Target, a bacterial DUF2007 domain-containing protein: MIEVFSTYSPGDIAVIKSVLDGEGLPYFFSGENISLMIAAGAYARLLVPDDQAGRVRDILQEMGFLKK

Starting antibody Fv: VH: EVQLVESGGGLVQPGGSLRLSCAASGFTVSTNLMHWVRQAPGKGLEWVASILAILDKTYYADSVKGRFTISADTSKNTAYLQMNSLRAEDTAVYYCARSGLSAFAYWGQGTLVTVSS VL: DIQMTQSPSSLSASVGDRVTITCRASQRSSSLNYVAWYQQKPGKAPKLLIYSATTLQSGVPSRFSGSRSGTDFTLTISSLQPEDFATYYCQQNRFLRGATFGQGTKVEIK

Backbone model:
């Protein structure tokens, strides 16, 4: 599993989960405790299998979450 | 169960307009990548347009850019294709499709658009 | 944009035959990991057979397989069945930026 993205935003997590679920792509958000994210400013990390990282990065770029 | 049902096809004169609808069930249109694909009689498949409505992102084939508009209505869970300035070469069965598995995993039954004098 | 050139345009075959259909991309791209194959019967929508170049869709018989060599993609039907007479399309998928389909291959009964 490798990290491809991180965010402080529960909204970002929800959108990304919905799109990746629809595409049938494997992922895991580490550190997505909503209460902790709001209260402590902690961020969540998007982890994916190494062989899916290229595809997930392409999708995140198309969605506007990653540059180029 | 995922279902897509197209409607709004019909006979229209060149230069006319028509709006196609794709009613979806079993998933939320706004958070899924939606497509229109057309097939002229006896011909192959041609991608027309795509939308990811939650991010207001749309893309079009060069052949329809400026004439067609893809949109979605979240309250109706429906995608639309507004077709303006129609030409004879736009005559086709129009399919609605949803992305999945990095492919077009779900398709509707299609709706026929005939552009003829 | 990447062109997908499919061959042959049509073929005639008998039940039990091994059938091979090829599709060539006009240039290399990372999106070539996302080539799909579809089956279409007259009056019906296309049906997904193979995604990600080589992965069989759930519910598709194991006689269908996909392979890739560089920019060349192949759909193989190991032993053609009566229900396999249809038109087959390859597709390059670019997510939001759309898709390009091959021209199609009609498989007819001999």
């Amino acid at each position: 599993m490798i990290e491809v993205f991180s965010t402080y935003s529960p909204g970002d997590i929800a959108v990304i989960k919905s799109v990746l679920d629809g595409e049938g792509l494997p992922y895991f958000f580490s550190g997505e405790n909503i209460s902790l994210m709001i209260a402590a400013g902690a961020y969540a990390r998007l982890l994916v299998p190494d062989d899916q990282a290229g595809r997930v990065r392409d999708i995140l770029q198309e969605m506007g979450f990653l540059k180029k | 169960e995922v279902q897509l049902v197209e409607s709004g096809g019909g006979l229209v004169q060149p230069g006319g307009s028509l709006r196609l609808s794709c009613a979806a069930s079993g998933f939320t249109v706004s958070t899924n990548l939606m497509h229109w694909v057309r097939q002229a009689p006896g011909k192959g498949l041609e991608w027309v347009a795509s939308i990811l409505a939650i991010l207001d992102k749309t893309y079009y084939a060069d052949s329809v850019k400026g004439r067609f508009t893809i949109s979605a209505d979240t309250s109706k869970n429906t995608a639309y294709l507004q077709m303006n300035s129609l030409r004879a070469e736009d005559t086709a069965v129009y399919y609605c499709a949803r992305s999945g598995l990095s492919a077009f995993a779900y398709w509707g039954q299609g709706t026929l658009v005939t552009v003829s004098s | 944009d990447i062109q997908m050139t499919q061959s042959p345009s049509s073929l005639s075959a008998s039940v039990g035959d091994r059938v091979t259909i090829t599709c060539r991309a006009s240039q290399r791209s990372s999106s070539l990991n996302y080539v799909a194959w579809y089956q279409q019967k007259p009056g019906k929508a296309p049906k997904l057979l193979i995604y990600s170049a080589t992965t069989l869709q759930s519910g598709v018989p194991s006689r269908f397989s996909g392979s890739r060599s560089g920019t060349d993609f192949t759909l193989t039907i190991s032993s053609l069945q009566p229900e396999d007479f249809a038109t087959y399309y390859c597709q390059q998928n670019r997510f939001l930026r759309g898709a390009t389909f091959g021209q199609g291959t009609k498989v007819e009964i001999k």

The site comprised two helical stretches of the target, Val15 to Glu23 and Gly54 to Met63, and the loops following them. It mixed hydrophobic residues (Val15, Val19, Leu25, Ile59, Met63) with charged ones (Glu23, Arg55, Asp58, Glu62). Below, H: and L: mark the binder's heavy and light chains, target residues have no prefix, and numbering is sequential along each chain. All structures and binding effects came from computation rather than experiment. Each trial was built on, and compared with, the working design, the best found up to that point.

Trial 1 swapped H:Gly100 to Arg and L:Asn93 to Gln. The glycine had grazed Gly22 and Glu23, and the asparagine Arg55. Predicted binding strength was higher than for the starting design, and both swaps were kept. H:Arg100 hydrogen-bonded to the Gly22 backbone and lay against Glu23, while neighbouring H:Leu101 settled onto Leu25 and Arg55. L:Gln93 made no lasting contact. These gains apparently outweighed losses that included a salt bridge from L:Arg97 to Glu62.

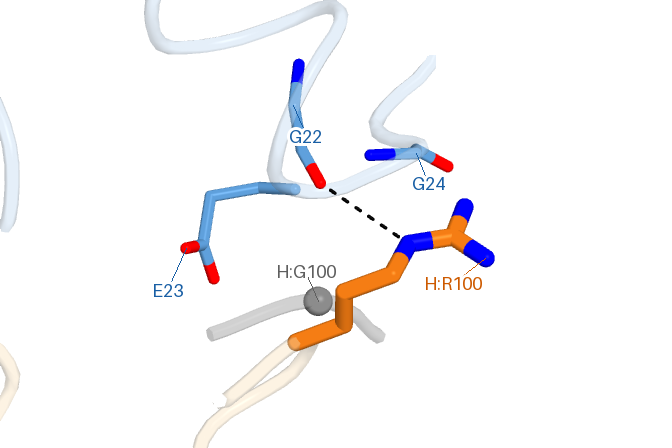
H:Gly100 to Arg beside Gly22, Glu23 and Gly24, with the old residue gray, the new one orange and the target blue. Only one of the repeated predictions is pictured each time, with dashes for its possible hydrogen bonds; the text counts only contacts that most of the models share.

Trial 2 swapped H:Ile54 to Val and H:Leu101 to Gly. The isoleucine had touched Val15; the leucine had covered Leu25 and Arg55, its backbone bonding to Glu23 and Arg55. The variant was predicted to bind worse than the working design. H:Val54 still reached Val15, but H:Gly101 offered only a backbone hydrogen bond to Glu23, so lost leucine packing was the likelier cause.

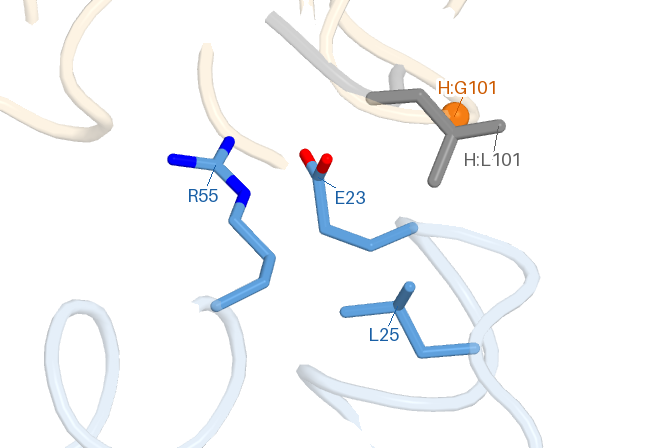
H:Leu101 to Gly, with Glu23, Leu25 and Arg55.

Trial 3 swapped L:Phe95 to Thr and L:Arg97 to Pro. The ring had rested on Val19, Glu23, Ile59 and Glu62, whereas the arginine only brushed Glu62. The modelled complex was likely far looser, and no reliable binding geometry emerged. Threonine may have covered too little hydrophobic surface, and proline may have distorted the loop.

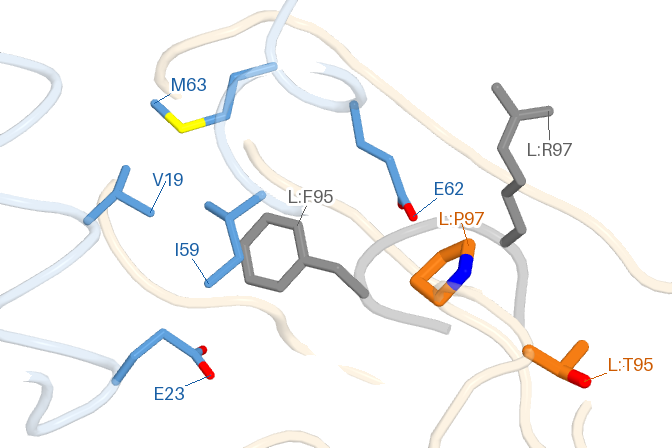
L:Phe95 to Thr and L:Arg97 to Pro, overlaid on the earlier design's pose near Val19, Ile59 and Glu62.

Trial 4 swapped H:Ile54 to Ser and L:Phe95 to Ile, altering the contact with Val15 and the same ring position. Predicted binding was severely impaired. The binder could not be placed with confidence, but shrinking two hydrophobic contacts at once was a plausible cause.

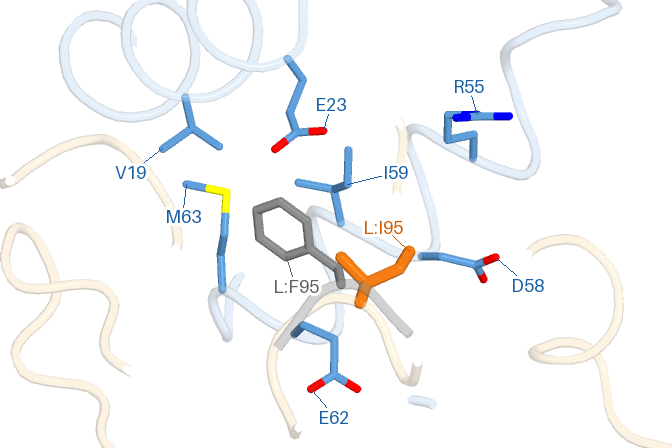
L:Phe95 to Ile amid target residues including Val19, Glu23, Ile59 and Glu62.

Trial 5 swapped H:Val29 to Ile and H:Leu33 to Ser. The valine had no persistent target contact, and the leucine scarcely reached Glu23. Computed binding came out stronger, and both swaps joined the working design. Neither position changed its contacts, although H:Arg100 gained a hydrogen bond to the Glu23 backbone. The benefit may have come indirectly, through loop positioning.

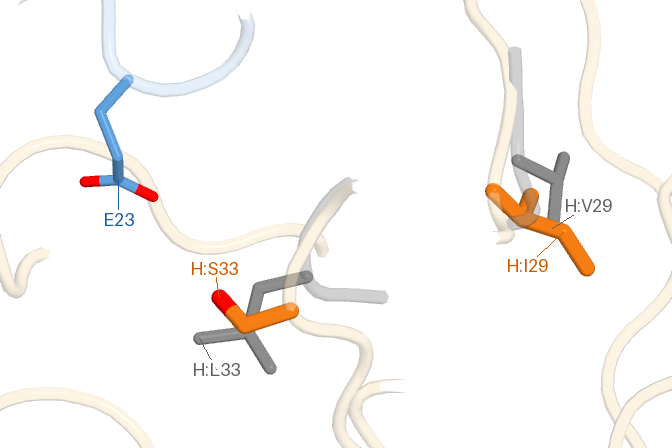
H:Leu33 to Ser and H:Val29 to Ile, with Glu23.

Trial 6 swapped L:Phe95 to Met and L:Leu96 to Gly. Both backbones had hydrogen-bonded to Glu62, and the ring had lain against Ile59 and Glu62. This binder was expected to hold the target much less tightly. Its placement was uncertain; a flexible side chain next to glycine may have left the loop poorly organised.

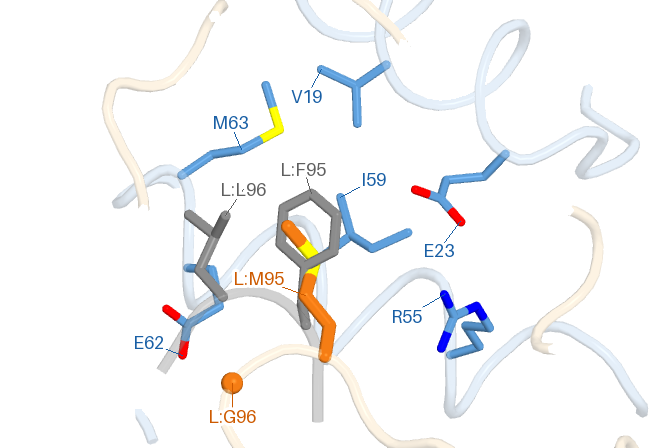
L:Phe95 to Met and L:Leu96 to Gly near Val19, Ile59 and Glu62.

Trial 7 swapped H:Lys57 to His and L:Arg94 to Tyr. The lysine had skirted Glu62, Met63 and Gly64, and the arginine had formed a salt bridge with Asp58. Predicted binding strength was far lower. H:His57 made hydrogen bonds to Glu62, but L:Tyr94 lost touch with the target and H:Leu101 left Arg55. Removing two positive charges beside acidic residues probably contributed.

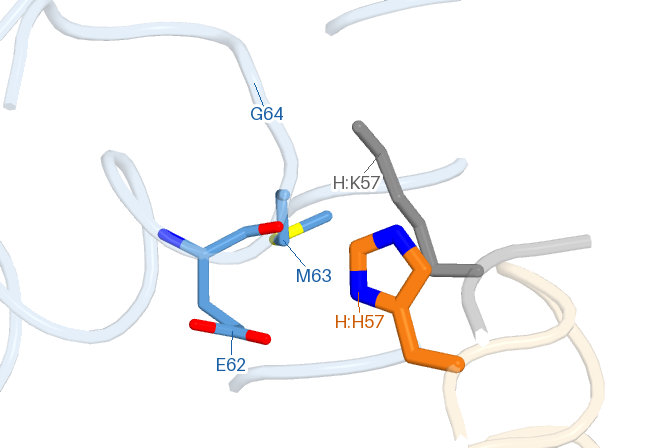
H:Lys57 to His, with Glu62, Met63 and Gly64.

Trial 8 swapped H:Thr31 to His and H:Ser33 to Asn. The threonine had leaned on Ser18, and the serine had lightly touched Glu23. The predicted result was worse. Both contacts persisted, but hydrogen bonds from L:Tyr34 to Arg55 and from L:Phe95 to Glu62 disappeared, suggesting that the bulkier residues shifted the binder.

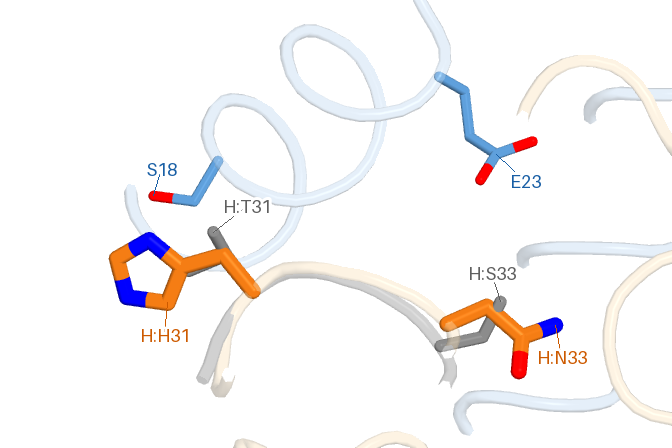
H:Thr31 to His and H:Ser33 to Asn, with Ser18 and Glu23.

Trial 9 swapped H:Leu101 to Tyr and L:Phe95 to Ile. The leucine had packed against Leu25 and Arg55, and the phenylalanine against Ile59 and Glu62. A much looser complex was predicted. H:Tyr101 kept only a backbone bond to Arg55, L:Ile95 sat on Asp58 and Ile59, and H:Leu52 lost Val19. Neither replacement seemed to reproduce the original fit.

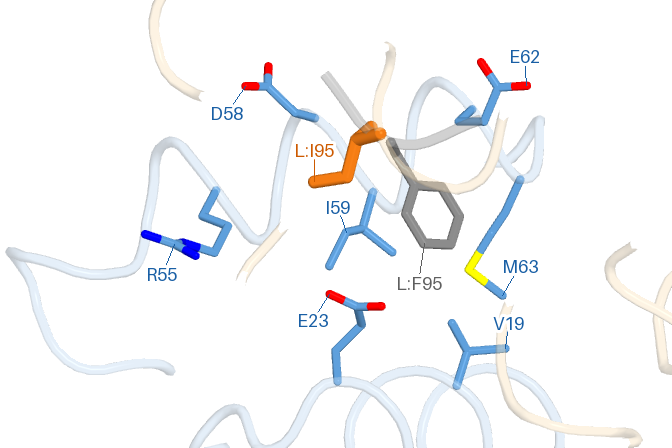
L:Phe95 to Ile near Val19, Asp58, Ile59 and Glu62.

Trial 10 swapped H:Asn32 to Gln and L:Phe95 to Val. The asparagine had only grazed Gly22, while the ring had met Ile59 and Glu62. Modelled binding was impaired. H:Gln32 pressed closer to Gly22, but L:Val95 sat on Asp58 and Ile59, and H:Leu52 again lost Val19. The resemblance to trial 9 suggested that small branched residues at L:95 seated the binder differently.

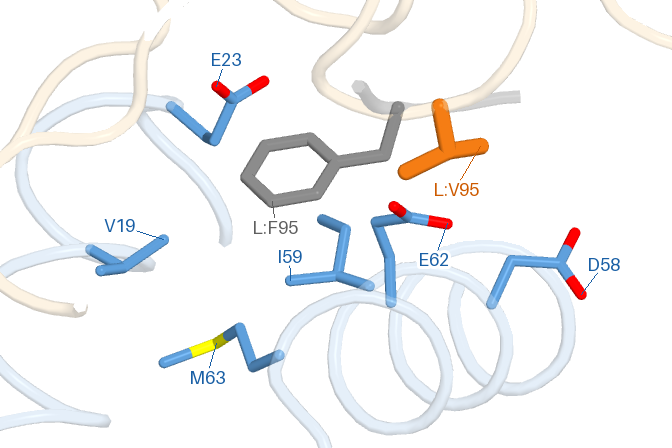
L:Phe95 to Val near Asp58, Ile59 and Glu62.

Trial 11 swapped H:Ala53 to Pro and L:Tyr34 to Ser. The alanine had no regular target partner; the tyrosine had both packed against and hydrogen-bonded to Arg55 and Asp58. Computed binding came out far weaker. L:Ser34 bonded to Arg55 but lost the packing and Asp58, probably being too short. H:Pro53 made no stable contact but may have bent its loop, since H:Leu55 left Val15.

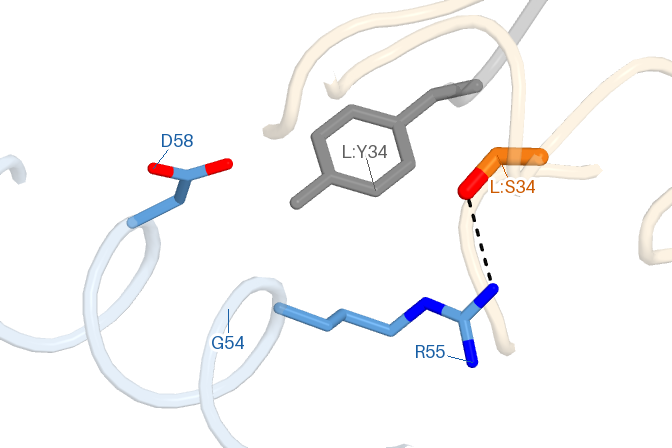
L:Tyr34 to Ser, with Gly54, Arg55 and Asp58.

Trial 12 swapped H:Leu55 to Gln and H:Arg100 to Glu. The leucine had spanned Val15 and Met63, and the arginine had bonded to the Gly22 and Glu23 backbones. The variant was expected to bind less tightly. H:Gln55 bonded to the Met63 backbone but lost Val15. H:Glu100 made only glancing contact, probably because a carboxylate cannot donate hydrogen bonds to carbonyls and would repel Glu23.

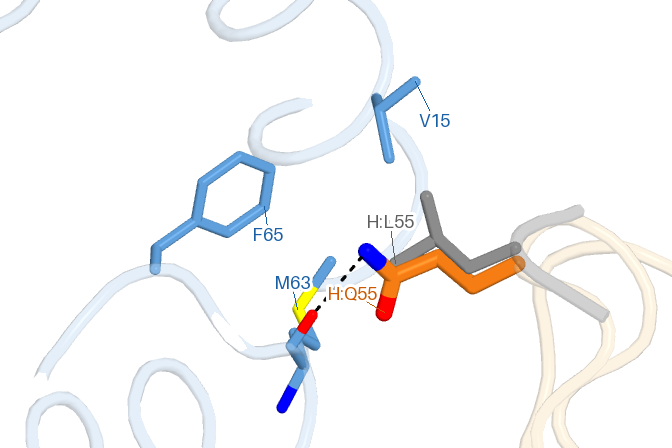
H:Leu55 to Gln, with Val15, Met63 and Phe65.

Trial 13 swapped H:Asp56 to Gly and H:Phe104 to Leu, at positions without sustained target contact. Predicted binding strength was higher, and both swaps were carried forward. The new residues did not engage the target either, so contacts did not explain the gain. Removing a negative charge from a binder facing an acidic site was one possible reason.

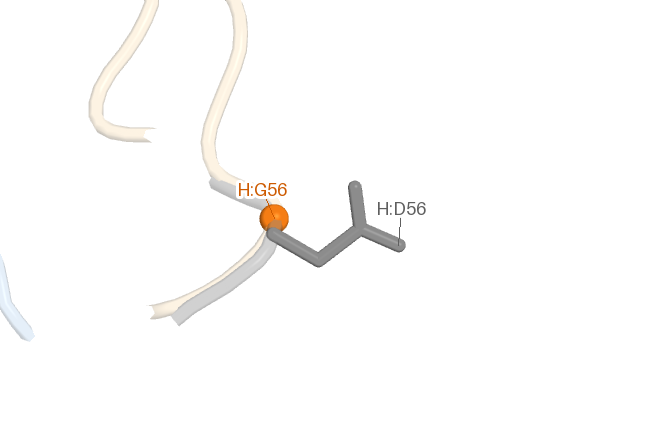
H:Asp56 to Gly, with no target residue near enough to draw.

Trial 14 swapped H:Thr31 to Ser and L:Arg97 to Ala. The old residues had touched Ser18 and Glu62, respectively. Predicted binding was roughly equivalent, and the working design stayed unchanged. H:Ser31 still met Ser18, and L:Ala97 kept the backbone hydrogen bond to Glu62, suggesting that the arginine side chain added little.

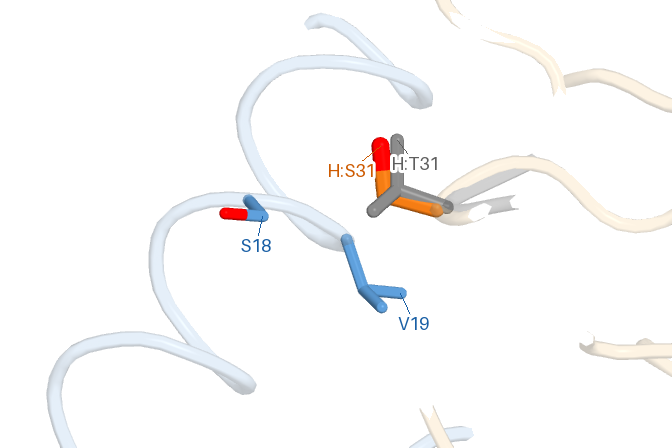
H:Thr31 to Ser, with Ser18 and Val19.

Trial 15 swapped H:Leu52 to Tyr and L:Phe95 to Trp. Both had touched Val19, and the phenylalanine also Glu23, Ile59 and Glu62. The modelled complex was likely much looser. H:Tyr52 retained Val19, and L:Trp95 added Met63 and a hydrogen bond to Glu23, yet H:Ile54 and H:Leu55 both lost Val15. Two larger residues around Val19 may have pushed the heavy-chain loop away.

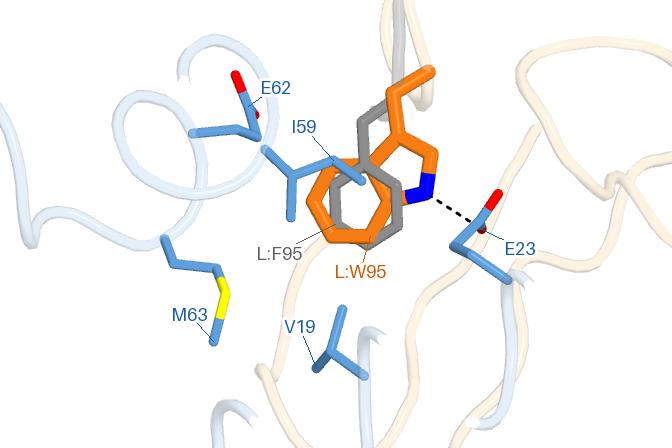
L:Phe95 to Trp, with Val19, Glu23, Ile59, Glu62 and Met63.

Trial 16 swapped H:Leu52 to Ile and H:Ser102 to Lys. The leucine had rested on Val19, and the serine had just reached Glu23 and Arg55. Predicted binding was greatly impaired, with no dependable arrangement of the complex. Lysine may have crowded or repelled Arg55, although altered branching at H:52 could also have mattered.

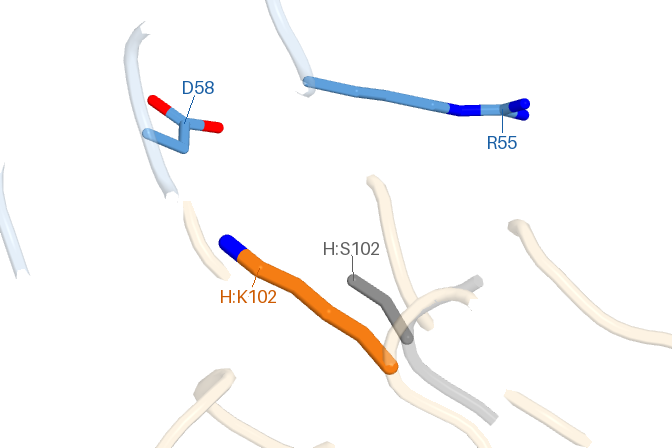
H:Ser102 to Lys, with Arg55 and Asp58.

Trial 17 swapped H:Ser102 to Met and L:Phe95 to Trp, replacing the serine near Glu23 and Arg55 and the ring over Val19 and Ile59. Computed binding came out weaker. H:Met102 lay against Arg55 and Ile59, and L:Trp95 again reached Met63 and bonded to Glu23, but H:Leu101 lost Arg55 and L:Leu96 lost its bond to Glu62. The added bulk seemed to displace useful contacts.

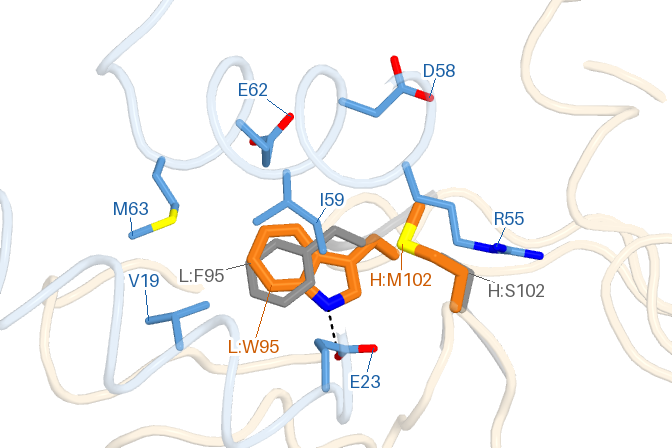
L:Phe95 to Trp and H:Ser102 to Met near Glu23, Arg55, Ile59 and Met63.

The best design overall was that of trial 13, predicted with a confident interface to bind far better than the start. It carried H:Val29 to Ile, H:Leu33 to Ser, H:Asp56 to Gly, H:Gly100 to Arg, H:Phe104 to Leu and L:Asn93 to Gln.

Final sequence: VH: EVQLVESGGGLVQPGGSLRLSCAASGFTISTNSMHWVRQAPGKGLEWVASILAILGKTYYADSVKGRFTISADTSKNTAYLQMNSLRAEDTAVYYCARSRLSALAYWGQGTLVTVSS VL: DIQMTQSPSSLSASVGDRVTITCRASQRSSSLNYVAWYQQKPGKAPKLLIYSATTLQSGVPSRFSGSRSGTDFTLTISSLQPEDFATYYCQQQRFLRGATFGQGTKVEIK

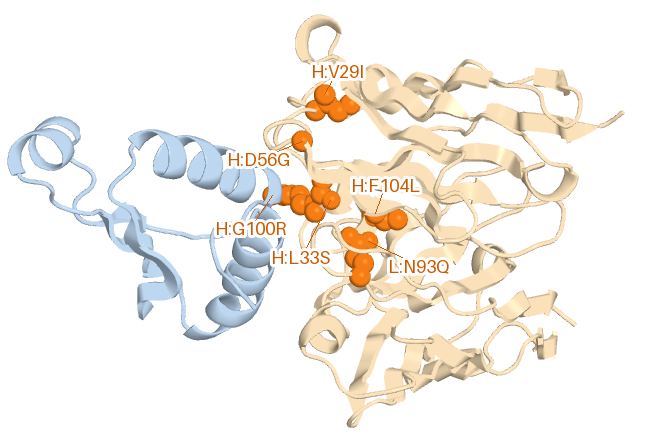
The final complex, with the target pale blue, the binder pale orange and side chains differing from the start as orange spheres.

Because swaps came in pairs, preferences at single positions remained inferences. The predictions favoured phenylalanine at L:95 over Val19 and Ile59, with its loop's backbone bonding to Glu62; every variant replacing it fared worse, whether the substitute was smaller or larger. They favoured aliphatic side chains at H:52, H:54 and H:55 for Val19, Val15 and Met63, and leucine at H:101 for Leu25 and Arg55. The preferred polar partners were arginine at H:100 for the backbone around Gly22 and Glu23, tyrosine at L:34 for Arg55 and Asp58, and positive charge at H:57 and L:94 near Asp58 and Glu62. Small residues suited H:31, H:33 and H:102. The predictions argued against an acid at H:100, against stripping away hydrophobic packing, and against bulk that made new contacts at the expense of existing ones.